The target is the addiction module antidote protein from Hyphomicrobiales.

Target sequence: MAIETTPWEGTELLTSDEAIQAYLEIAFEDGDTKDIAMALGNIAKAKGMTHVAKEAGITREALYKSLSEKGDPKLSTLLGVMKALGLQLTVTPAHEAA

Starting antibody Fv, with heavy and light chains each numbered sequentially: VH: EVQLVESGGGLVQPGGSLRLSCAASGFTEIGLHSNWVRQAPGKGLEWVANINTLFGTIYYVDSVRGRFTISRDNAKNSLYLQMNSLRAEDTAVYYCARRVRGEDEKGIRYHYYWGQGTLVTVSS VL: DIQMTQSPSTLSASVGDRVTITCRASQSIYNNLAWYQQKPRKAPKLLIYKASTLQSGVPSRFSGSGSGTEFTLTISSLQPDDFATYYCQQRRYGYSTFGGGTKVEIK

Folding the sequences together gives this model.
Amino acid sequence: MAIETTPWEGTELLTSDEAIQAYLEIAFEDGDTKDIAMALGNIAKAKGMTHVAKEAGITREALYKSLSEKGDPKLSTLLGVMKALGLQLTVTPAHEAA
Amino acid sequence: EVQLVESGGGLVQPGGSLRLSCAASGFTEIGLHSNWVRQAPGKGLEWVANINTLFGTIYYVDSVRGRFTISRDNAKNSLYLQMNSLRAEDTAVYYCARRVRGEDEKGIRYHYYWGQGTLVTVSS
Amino acid sequence: DIQMTQSPSTLSASVGDRVTITCRASQSIYNNLAWYQQKPRKAPKLLIYKASTLQSGVPSRFSGSGSGTEFTLTISSLQPDDFATYYCQQRRYGYSTFGGGTKVEIK
Repeated sequence: MAIETTPWEGTELLTSDEAIQAYLEIAFEDGDTKDIAMALGNIAKAKGMTHVAKEAGITREALYKSLSEKGDPKLSTLLGVMKALGLQLTVTPAHEAA
Repeated sequence: EVQLVESGGGLVQPGGSLRLSCAASGFTEIGLHSNWVRQAPGKGLEWVANINTLFGTIYYVDSVRGRFTISRDNAKNSLYLQMNSLRAEDTAVYYCARRVRGEDEKGIRYHYYWGQGTLVTVSS
Repeated sequence: DIQMTQSPSTLSASVGDRVTITCRASQSIYNNLAWYQQKPRKAPKLLIYKASTLQSGVPSRFSGSGSGTEFTLTISSLQPDDFATYYCQQRRYGYSTFGGGTKVEIK
């Protein structure tokens, strides 16, 4: 996957399901909890915060708080947001090839 | 071709302000982290601030929190460090450093780049 | 806050020697450790990231090992170009901290 190095602003590159999936994969691969919360928040903004909150079964305000830089979403919130995005979690072995 | 160039260093009195800039050019891969790292004369490396250029998260070392502000201008591919309330202890060479993520047929790779630094001197 | 303790601070060695530098984190950083080489008046150069992954273009005599809280940089056979100062850096969180550095000097 070739990704442009031009500065990225918020949600402007999150215009396709493929781009959103790749963005989120980087967040889980490389990010800490704060990064992951922010990444999901950016995706939710791109998809519409009200729509995502409704499908996740929480208020828009709760979603915003959970998916902010200071947020630490509950597992149920994470799973609800993933379902709203049409995504599911899977596991693969962690492997550090040299 | 890939280049990070810092600017904005100079001599300033204690309590003063400076704005450092880091211009990036030649990058074709996605940026992950943009950092400011400093080195006082004769001393070791000290990380100062980070912005995750993909997600927007920001971190500072405690000694500069509240005085320094890291920011970026995506249109100009530039990183900034606004330094206020400068102290003698802030005297250092300031480096801009960037980690980018690439992918090729062998998998995911990270590339790390550093500028050559800009000197900030805080003295009466 | 994660403290990085690097040892030794200075090391004297001869060309051909096996050199070992250690770095200890105050809490687990898993494999989120990088090693840098720095020569006077030059920007640092990344040698190793993710504790053991060699950066492109770095000679194979450099290797990294460890996980959790204990990490080692090894130079299997010291070369004249390797006399420099070495730093470890933890990268587990969005903030970073460096070790105090190890100056490798000619014996």

All structures and binding effects described here are model predictions, and experiments might show something different.

## Trial 1: heavy L54F and G56S

Both substitutions lie in CDR-H2. Heavy L54 rests against target Y23 and I26, with a backbone hydrogen bond to Y23, while heavy G56 grazes target M38. The pair is predicted to destabilize the complex greatly, so the starting design remains the incumbent, the best so far. No reliable pose emerges. The loop may lack room for added bulk, though either substitution could be responsible.

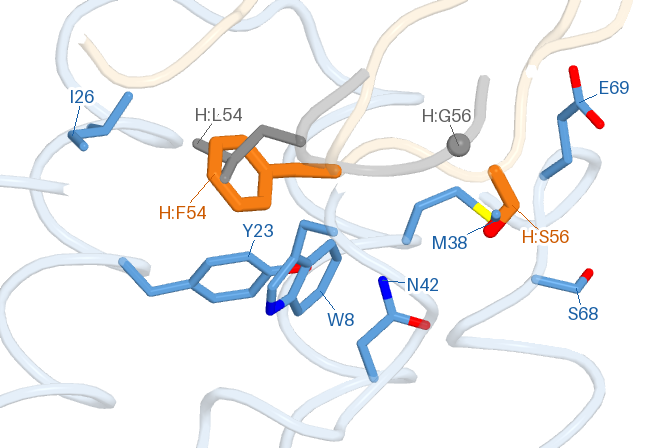
Heavy L54F and G56S laid onto the earlier pose near target Y23, I26 and M38, with old side chains gray, new ones orange and target residues blue. Each close-up shows one of several predicted models, with close polar atoms joined by dashes; a bond that most other predictions lack is treated as absent in the text.

## Trial 2: heavy F27I and T53L, light Y49N

Heavy F27 in CDR-H1 and light Y49 in the framework make no lasting target contact, and heavy T53 in CDR-H2 only brushes target W8. The variant is superior by the score, and all three substitutions are carried forward.

Heavy I27 and L53 engage the target no more than before, and light N49 just reaches target E96. The antibody shifts, however, and heavy R109 gains a salt bridge to target E29. The benefit may be indirect and cannot be assigned to one substitution.

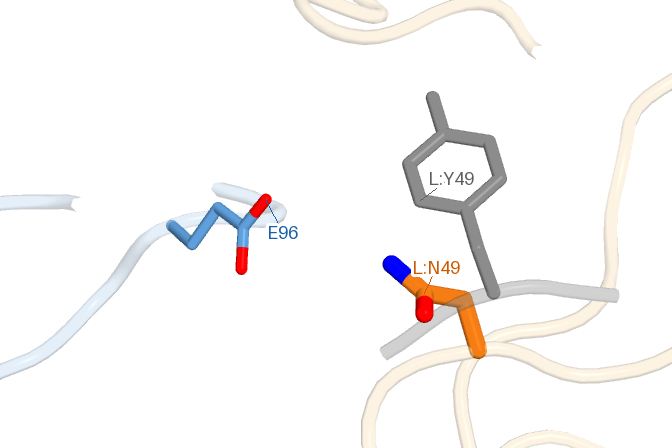
Light Y49N beside target E96.

## Trial 3: light Y93D

Light Y93 in CDR-L3 makes a glancing contact with target D32. Aspartate here is predicted to stabilize the complex and joins the incumbent. It too only skims D32, while the pose shifts and heavy S71 loses contact with target T5. These contacts do not explain the gain, especially as neighboring acids usually repel.

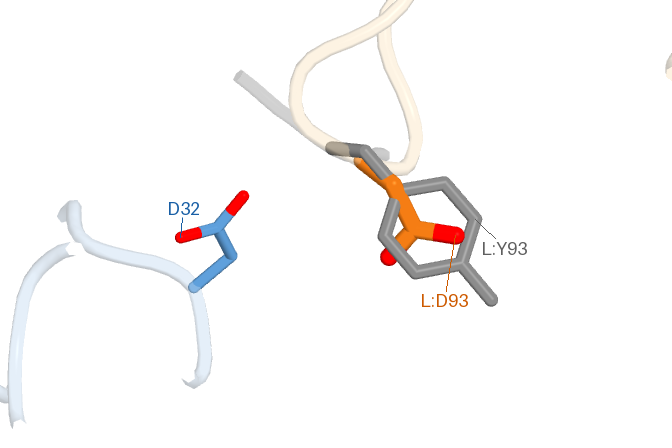
Light Y93D beside target D32.

## Trial 4: heavy I58V

This substitution trims a methyl group from heavy I58, a CDR-H2 residue with backbone hydrogen bonds to target K34 and E69. The result is inferior by the score, and isoleucine stays. Valine keeps the K34 bond but loses the one to E69, while heavy R109 gains contact with target A97. A side chain can influence backbone bonds by positioning its loop, which may be what happens here.

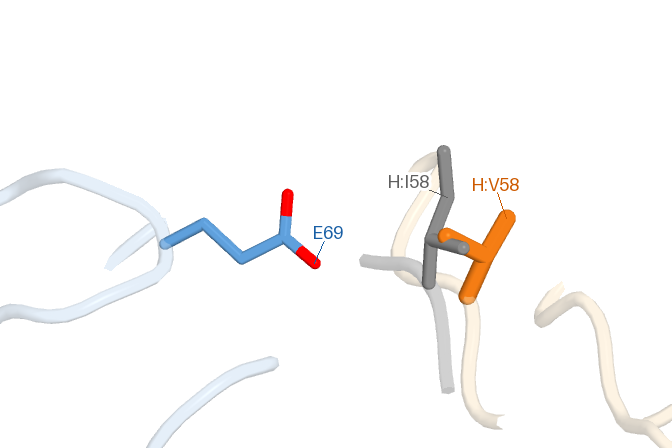
Heavy I58V near target E69.

## Trial 5: heavy R109P and Y110L

In CDR-H3, heavy R109 forms a salt bridge with target E29, and heavy Y110 hydrogen-bonds to E29 and leans on target D30. Replacing both is predicted to destabilize the complex, so the incumbent stands.

Neither new residue holds a target contact. Heavy R101 takes over the D30 salt bridge from heavy R99, and heavy R72 leaves target W8. The likely cost is the removal of polar partners for an acidic patch, though proline may also reshape the loop.

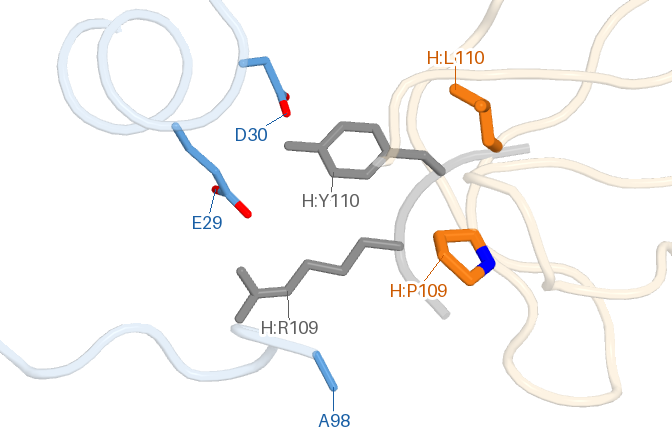
Heavy R109P and Y110L with target E29, D30 and A98.

## Trial 6: heavy L54S, F55I and G107F

Heavy L54 contacts target P7, Y23 and I26. Heavy F55 nestles among target Y23, I26, A27, D35 and A39, with a backbone hydrogen bond to N42. Heavy G107 in CDR-H3 has no regular target partner. By the score this variant is far inferior, and it is dropped. It cannot be placed on the target with confidence. Shrinking two hydrophobic side chains at the interface is a plausible cause, but the three effects cannot be separated.

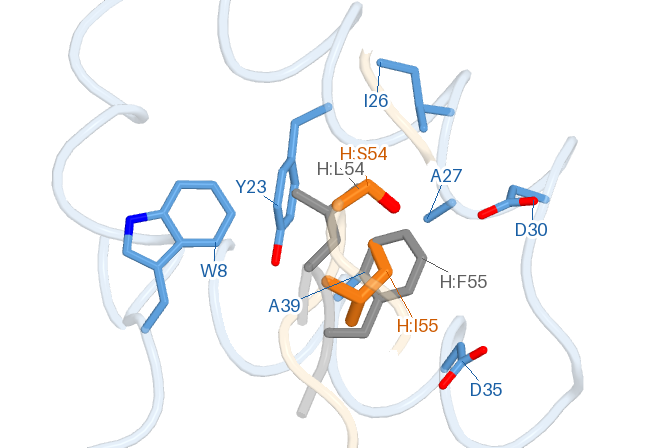
Heavy L54S and F55I near target Y23, I26, A27 and A39.

## Trial 7: heavy H33K and T57A

Heavy H33 in CDR-H1 lightly touches target D30 and D35. Heavy T57 in CDR-H2 lies against target K34, D35 and M38 and hydrogen-bonds to D35. Together the substitutions are predicted to stabilize the complex, and both enter the incumbent.

In the shifted pose, heavy K33 forms a salt bridge with target D32, heavy A57 retains only the K34 contact, and heavy Y110 settles against target E29. The new charge pair may outweigh the lost hydrogen bond, although neither substitution is tested alone.

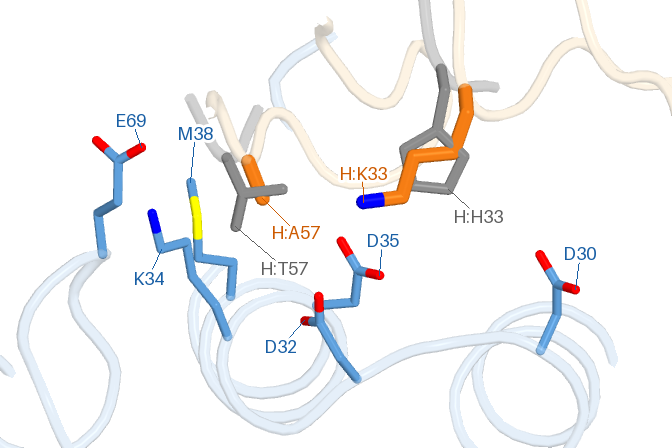
Heavy H33K and T57A with target D30, D32, K34, D35 and M38.

## Trial 8: heavy F55I and R99Y

Heavy F55 occupies the largely hydrophobic patch around target Y23, A27 and A39, and heavy R99 in CDR-H3 forms a salt bridge with target D30. A large destabilization is predicted, leaving the incumbent in place. With no dependable pose, new contacts cannot be read. Losing the ring at heavy 55, the charge at heavy 99, or both could account for the result.

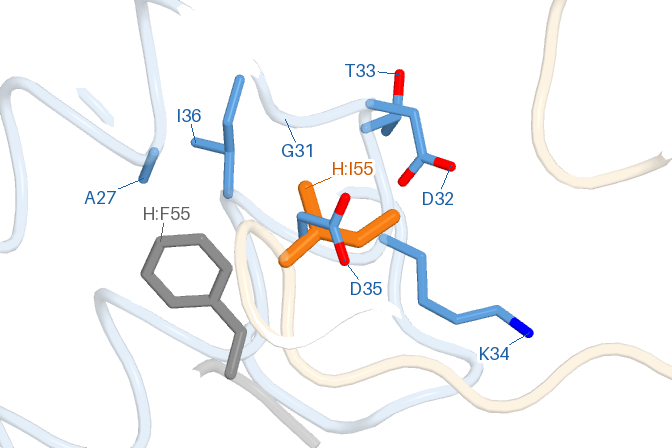
Heavy F55I laid onto the earlier pose, with target A27, D32, K34 and D35.

## Trial 9: heavy Y59F

Heavy Y59 in CDR-H2 hydrogen-bonds to target D32 and lies against D32 and K34. Phenylalanine removes only its hydroxyl. This proves far inferior by the score, and tyrosine is kept.

Heavy F59 touches only K34. As the pose moves, heavy A57 loses its contact with that lysine and heavy I58 loses its backbone bond to it. A wholly nonpolar ring seems to suit this charged spot poorly, with effects that spread along the loop.

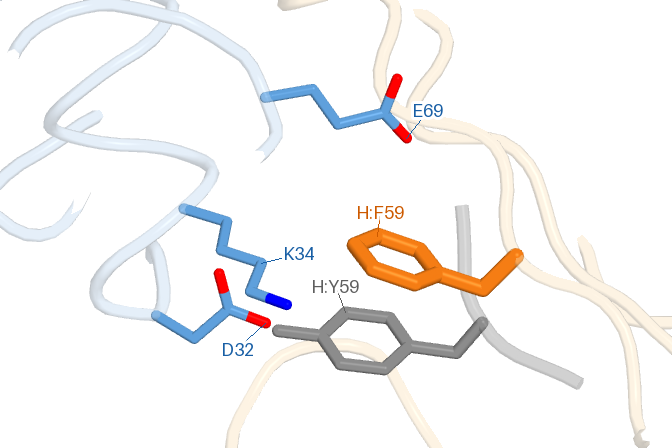
Heavy Y59F with target D32, K34 and E69.

## Trial 10: heavy H111R

Heavy H111 in CDR-H3 has no persistent contact with the target. Arginine leaves predicted stability about the same and is not adopted. It finds no target partner either. Heavy N52 and R101 gain packing against target D35 and E29 respectively, while heavy R109 loses its E29 salt bridge and heavy Y110 its packing against E29 and D30. These changes may offset one another or simply matter little.

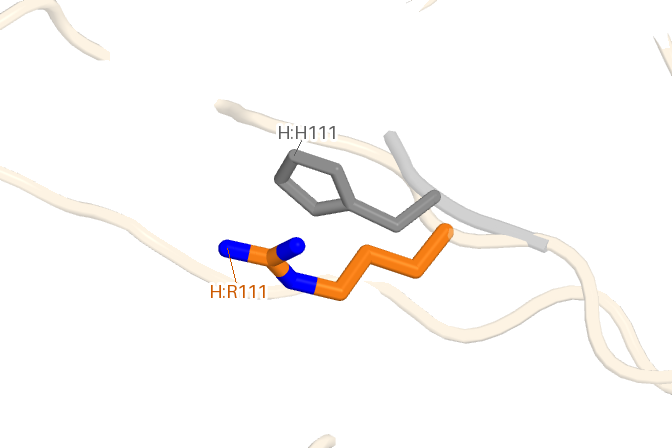
Heavy H111R, with no target residue near enough to draw.

## Trial 11: heavy F55Y

Here a hydroxyl is added to heavy F55, which sits against target Y23, I26, A27, D35 and A39. The substitution is predicted to destabilize the complex severely and is discarded.

Tyrosine hydrogen-bonds to the backbone of target Y23 and A27, but the I26 contact and N42 bond disappear, as does the salt bridge from heavy K33 to target D32. Accommodating the hydroxyl probably displaces the antibody, so the new hydrogen bonds come at too high a price.

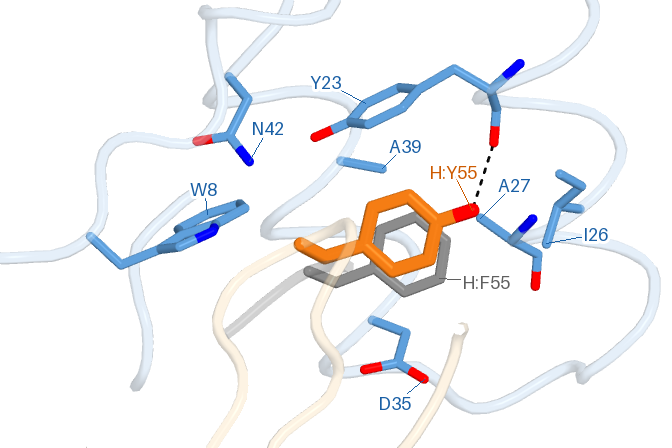
Heavy F55Y among target Y23, I26, A27, D35, A39 and N42.

## Trial 12: heavy F55L

Leucine offers a smaller hydrophobic side chain to the patch that heavy F55 fills, around target Y23, I26 and A39. The score places it far below the incumbent, which keeps phenylalanine.

Heavy L55 preserves much of the packing but loses target I26 and N42. Backbone bonds from heavy L54 and I58 also go, and light D93 comes close to the like-charged target D32. The site appears to need phenylalanine's size and flat shape as well as its hydrophobicity.

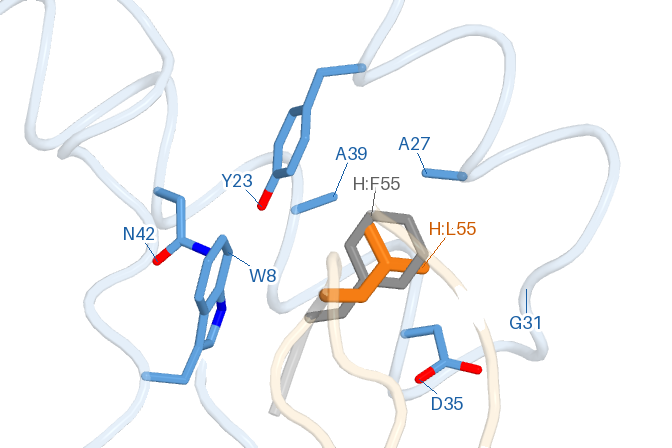
Heavy F55L among target Y23, A27, D35, A39 and N42.

## Trial 13: heavy F55I and Y59D, light D93N

Heavy F55 covers the hydrophobic patch, heavy Y59 engages target D32 and K34, and light D93 sits at the fringe of D32. The combination is far inferior by the score and is not retained.

Heavy I55 gives up target Y23 and I26 for M38, heavy D59 forms a salt bridge with K34 but leaves D32, and light N93 stays peripheral. Heavy K33 loses its salt bridge and heavy L54 its backbone bond. The new charge pair apparently cannot repay this wider disruption.

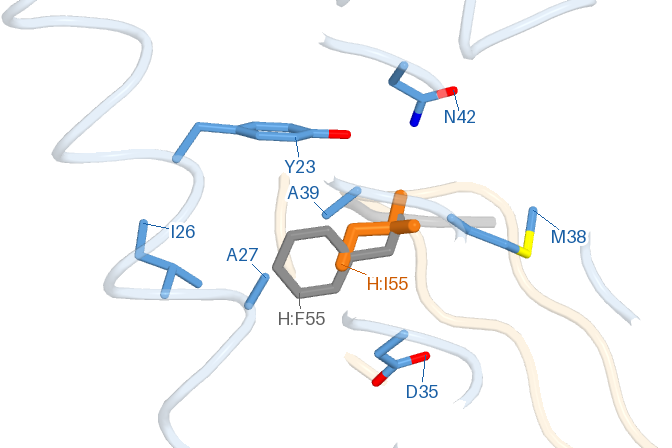
Heavy F55I with target Y23, I26, A27, M38 and A39.

## Trial 14: heavy F55W, R101W and Y110T

Alongside heavy F55 on its hydrophobic patch, two CDR-H3 residues change. Heavy R101 touches target I26 and forms a salt bridge with E29, and heavy Y110 contacts target E29, D30 and A98. The set is predicted to destabilize the complex greatly, so the incumbent holds. No trustworthy pose results. Tryptophan may be too large at heavy 55, and target E29 may miss its partners, but neither explanation is isolated.

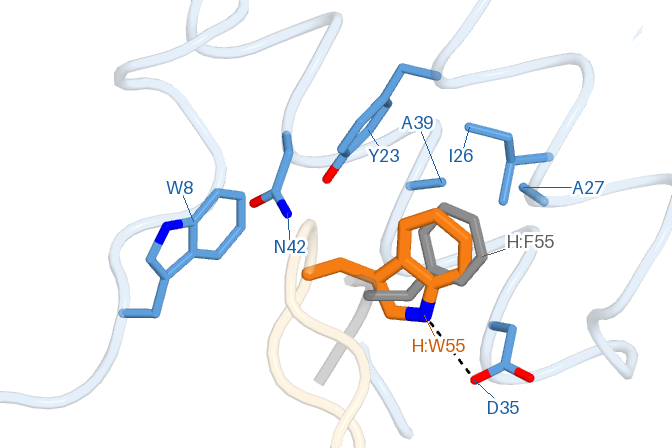
Heavy F55W near target Y23, I26, A27, D35 and A39.

## Trial 15: heavy R101I and Y110G

Heavy R101 and Y110 converge on target E29, through a salt bridge and a hydrogen bond respectively. Their replacement is far inferior by the score and is set aside. The binding pose becomes uncertain even with heavy F55 intact. Neither isoleucine nor glycine has a side chain that can bond to a carboxylate, which suggests that the hydrophobic patch needs support from CDR-H3.

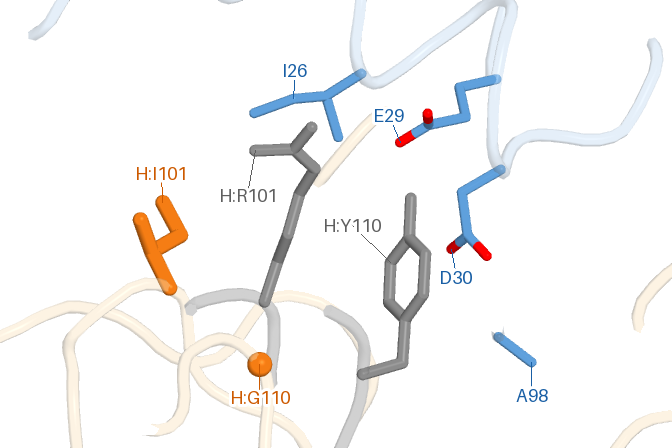
Heavy R101I and Y110G laid onto the earlier pose, with target I26, E29, D30 and A98.

## Trial 16: heavy L32F

Heavy L32 in CDR-H1 makes marginal contact with target I26 and D30. Phenylalanine is predicted to destabilize the complex, and leucine remains. The ring presses against I26, but heavy Y59 loses its packing against target D32, and heavy Y110 its packing against target E29. A closer fit at one spot seems to loosen others.

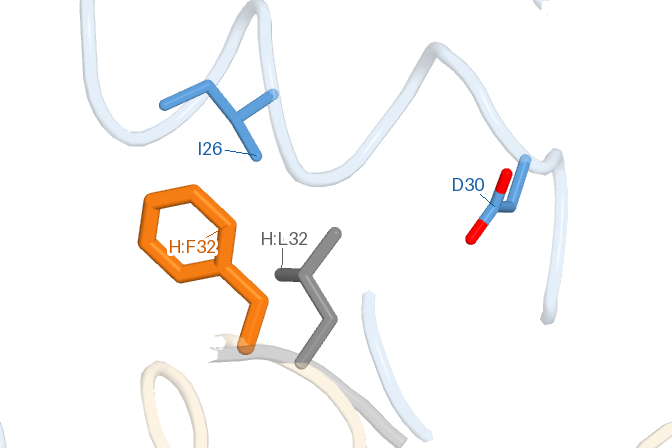
Heavy L32F beside target I26 and D30.

## Trial 17: heavy R101S and light D93E

Heavy R101 spans target I26 and E29, whereas light D93 hardly reaches target D32. This pair is predicted to destabilize the complex strongly, and neither substitution is kept. No convincing pose is found. Serine lacks arginine's reach and charge, making it the likelier cause, though a longer acid near target D32 could contribute.

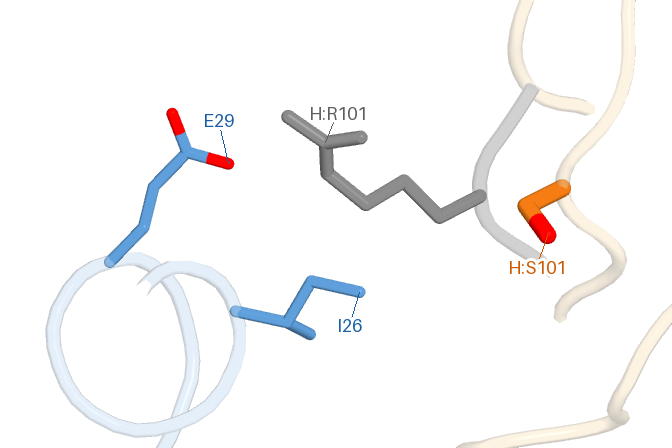
Heavy R101S laid onto the earlier pose beside target I26 and E29.

## Trial 18: heavy Y59H

Histidine puts a smaller polar ring in place of heavy Y59, which hydrogen-bonds to target D32 and contacts K34. The variant is about level by the score, so the incumbent is unchanged.

Heavy H59 touches only K34, and heavy N52 gains contact with target D35. Since histidine and phenylalanine both lose the D32 bond, that loss alone cannot explain trial 9. Histidine may be tolerated because it is polar and leaves the neighboring contacts with K34 intact.

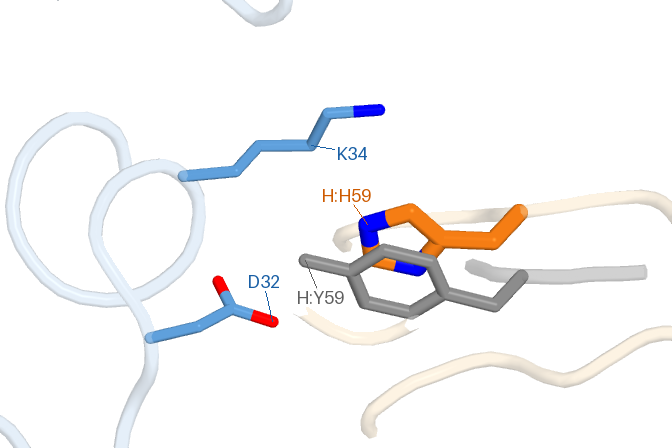
Heavy Y59H with target D32 and K34.

## The final design and what the target wants

The overall best is the incumbent from trial 7, which is far superior to the start by the score and has a confidently predicted interface. It carries heavy F27I, H33K, T53L and T57A, with light Y49N and Y93D.

Final sequence: VH: EVQLVESGGGLVQPGGSLRLSCAASGITEIGLKSNWVRQAPGKGLEWVANINLLFGAIYYVDSVRGRFTISRDNAKNSLYLQMNSLRAEDTAVYYCARRVRGEDEKGIRYHYYWGQGTLVTVSS VL: DIQMTQSPSTLSASVGDRVTITCRASQSIYNNLAWYQQKPRKAPKLLINKASTLQSGVPSRFSGSGSGTEFTLTISSLQPDDFATYYCQQRRDGYSTFGGGTKVEIK

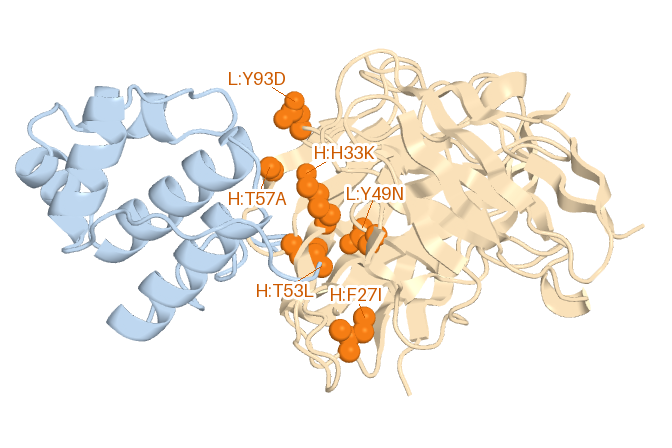
The final complex, with the target pale blue, the antibody pale orange and side chains that differ from the start as orange spheres.

The predictions favor a hydrophobic CDR-H2 anchor on the helical surface around target Y23, I26, A27 and A39. Phenylalanine at heavy 55 is the clearest preference: tyrosine and leucine each fare far worse alone, as do all tested combinations containing isoleucine or tryptophan. Heavy L54 also looks worth keeping, though it is only changed alongside other residues. Near target D32 and K34, the predictions prefer isoleucine to valine at heavy 58, and a polar ring, tyrosine or histidine, at heavy 59.

For the acidic stretch of target E29, D30 and D32, they favor positive charges and hydrogen-bond donors, supplied by heavy K33, R99, R101, R109 and Y110. This evidence comes from grouped substitutions and points most strongly to heavy R101, while the R109 salt bridge seems more dispensable. The predictions discourage stripping these polar partners, enlarging heavy L32 to phenylalanine, or gaining a local contact at the expense of the surrounding interface.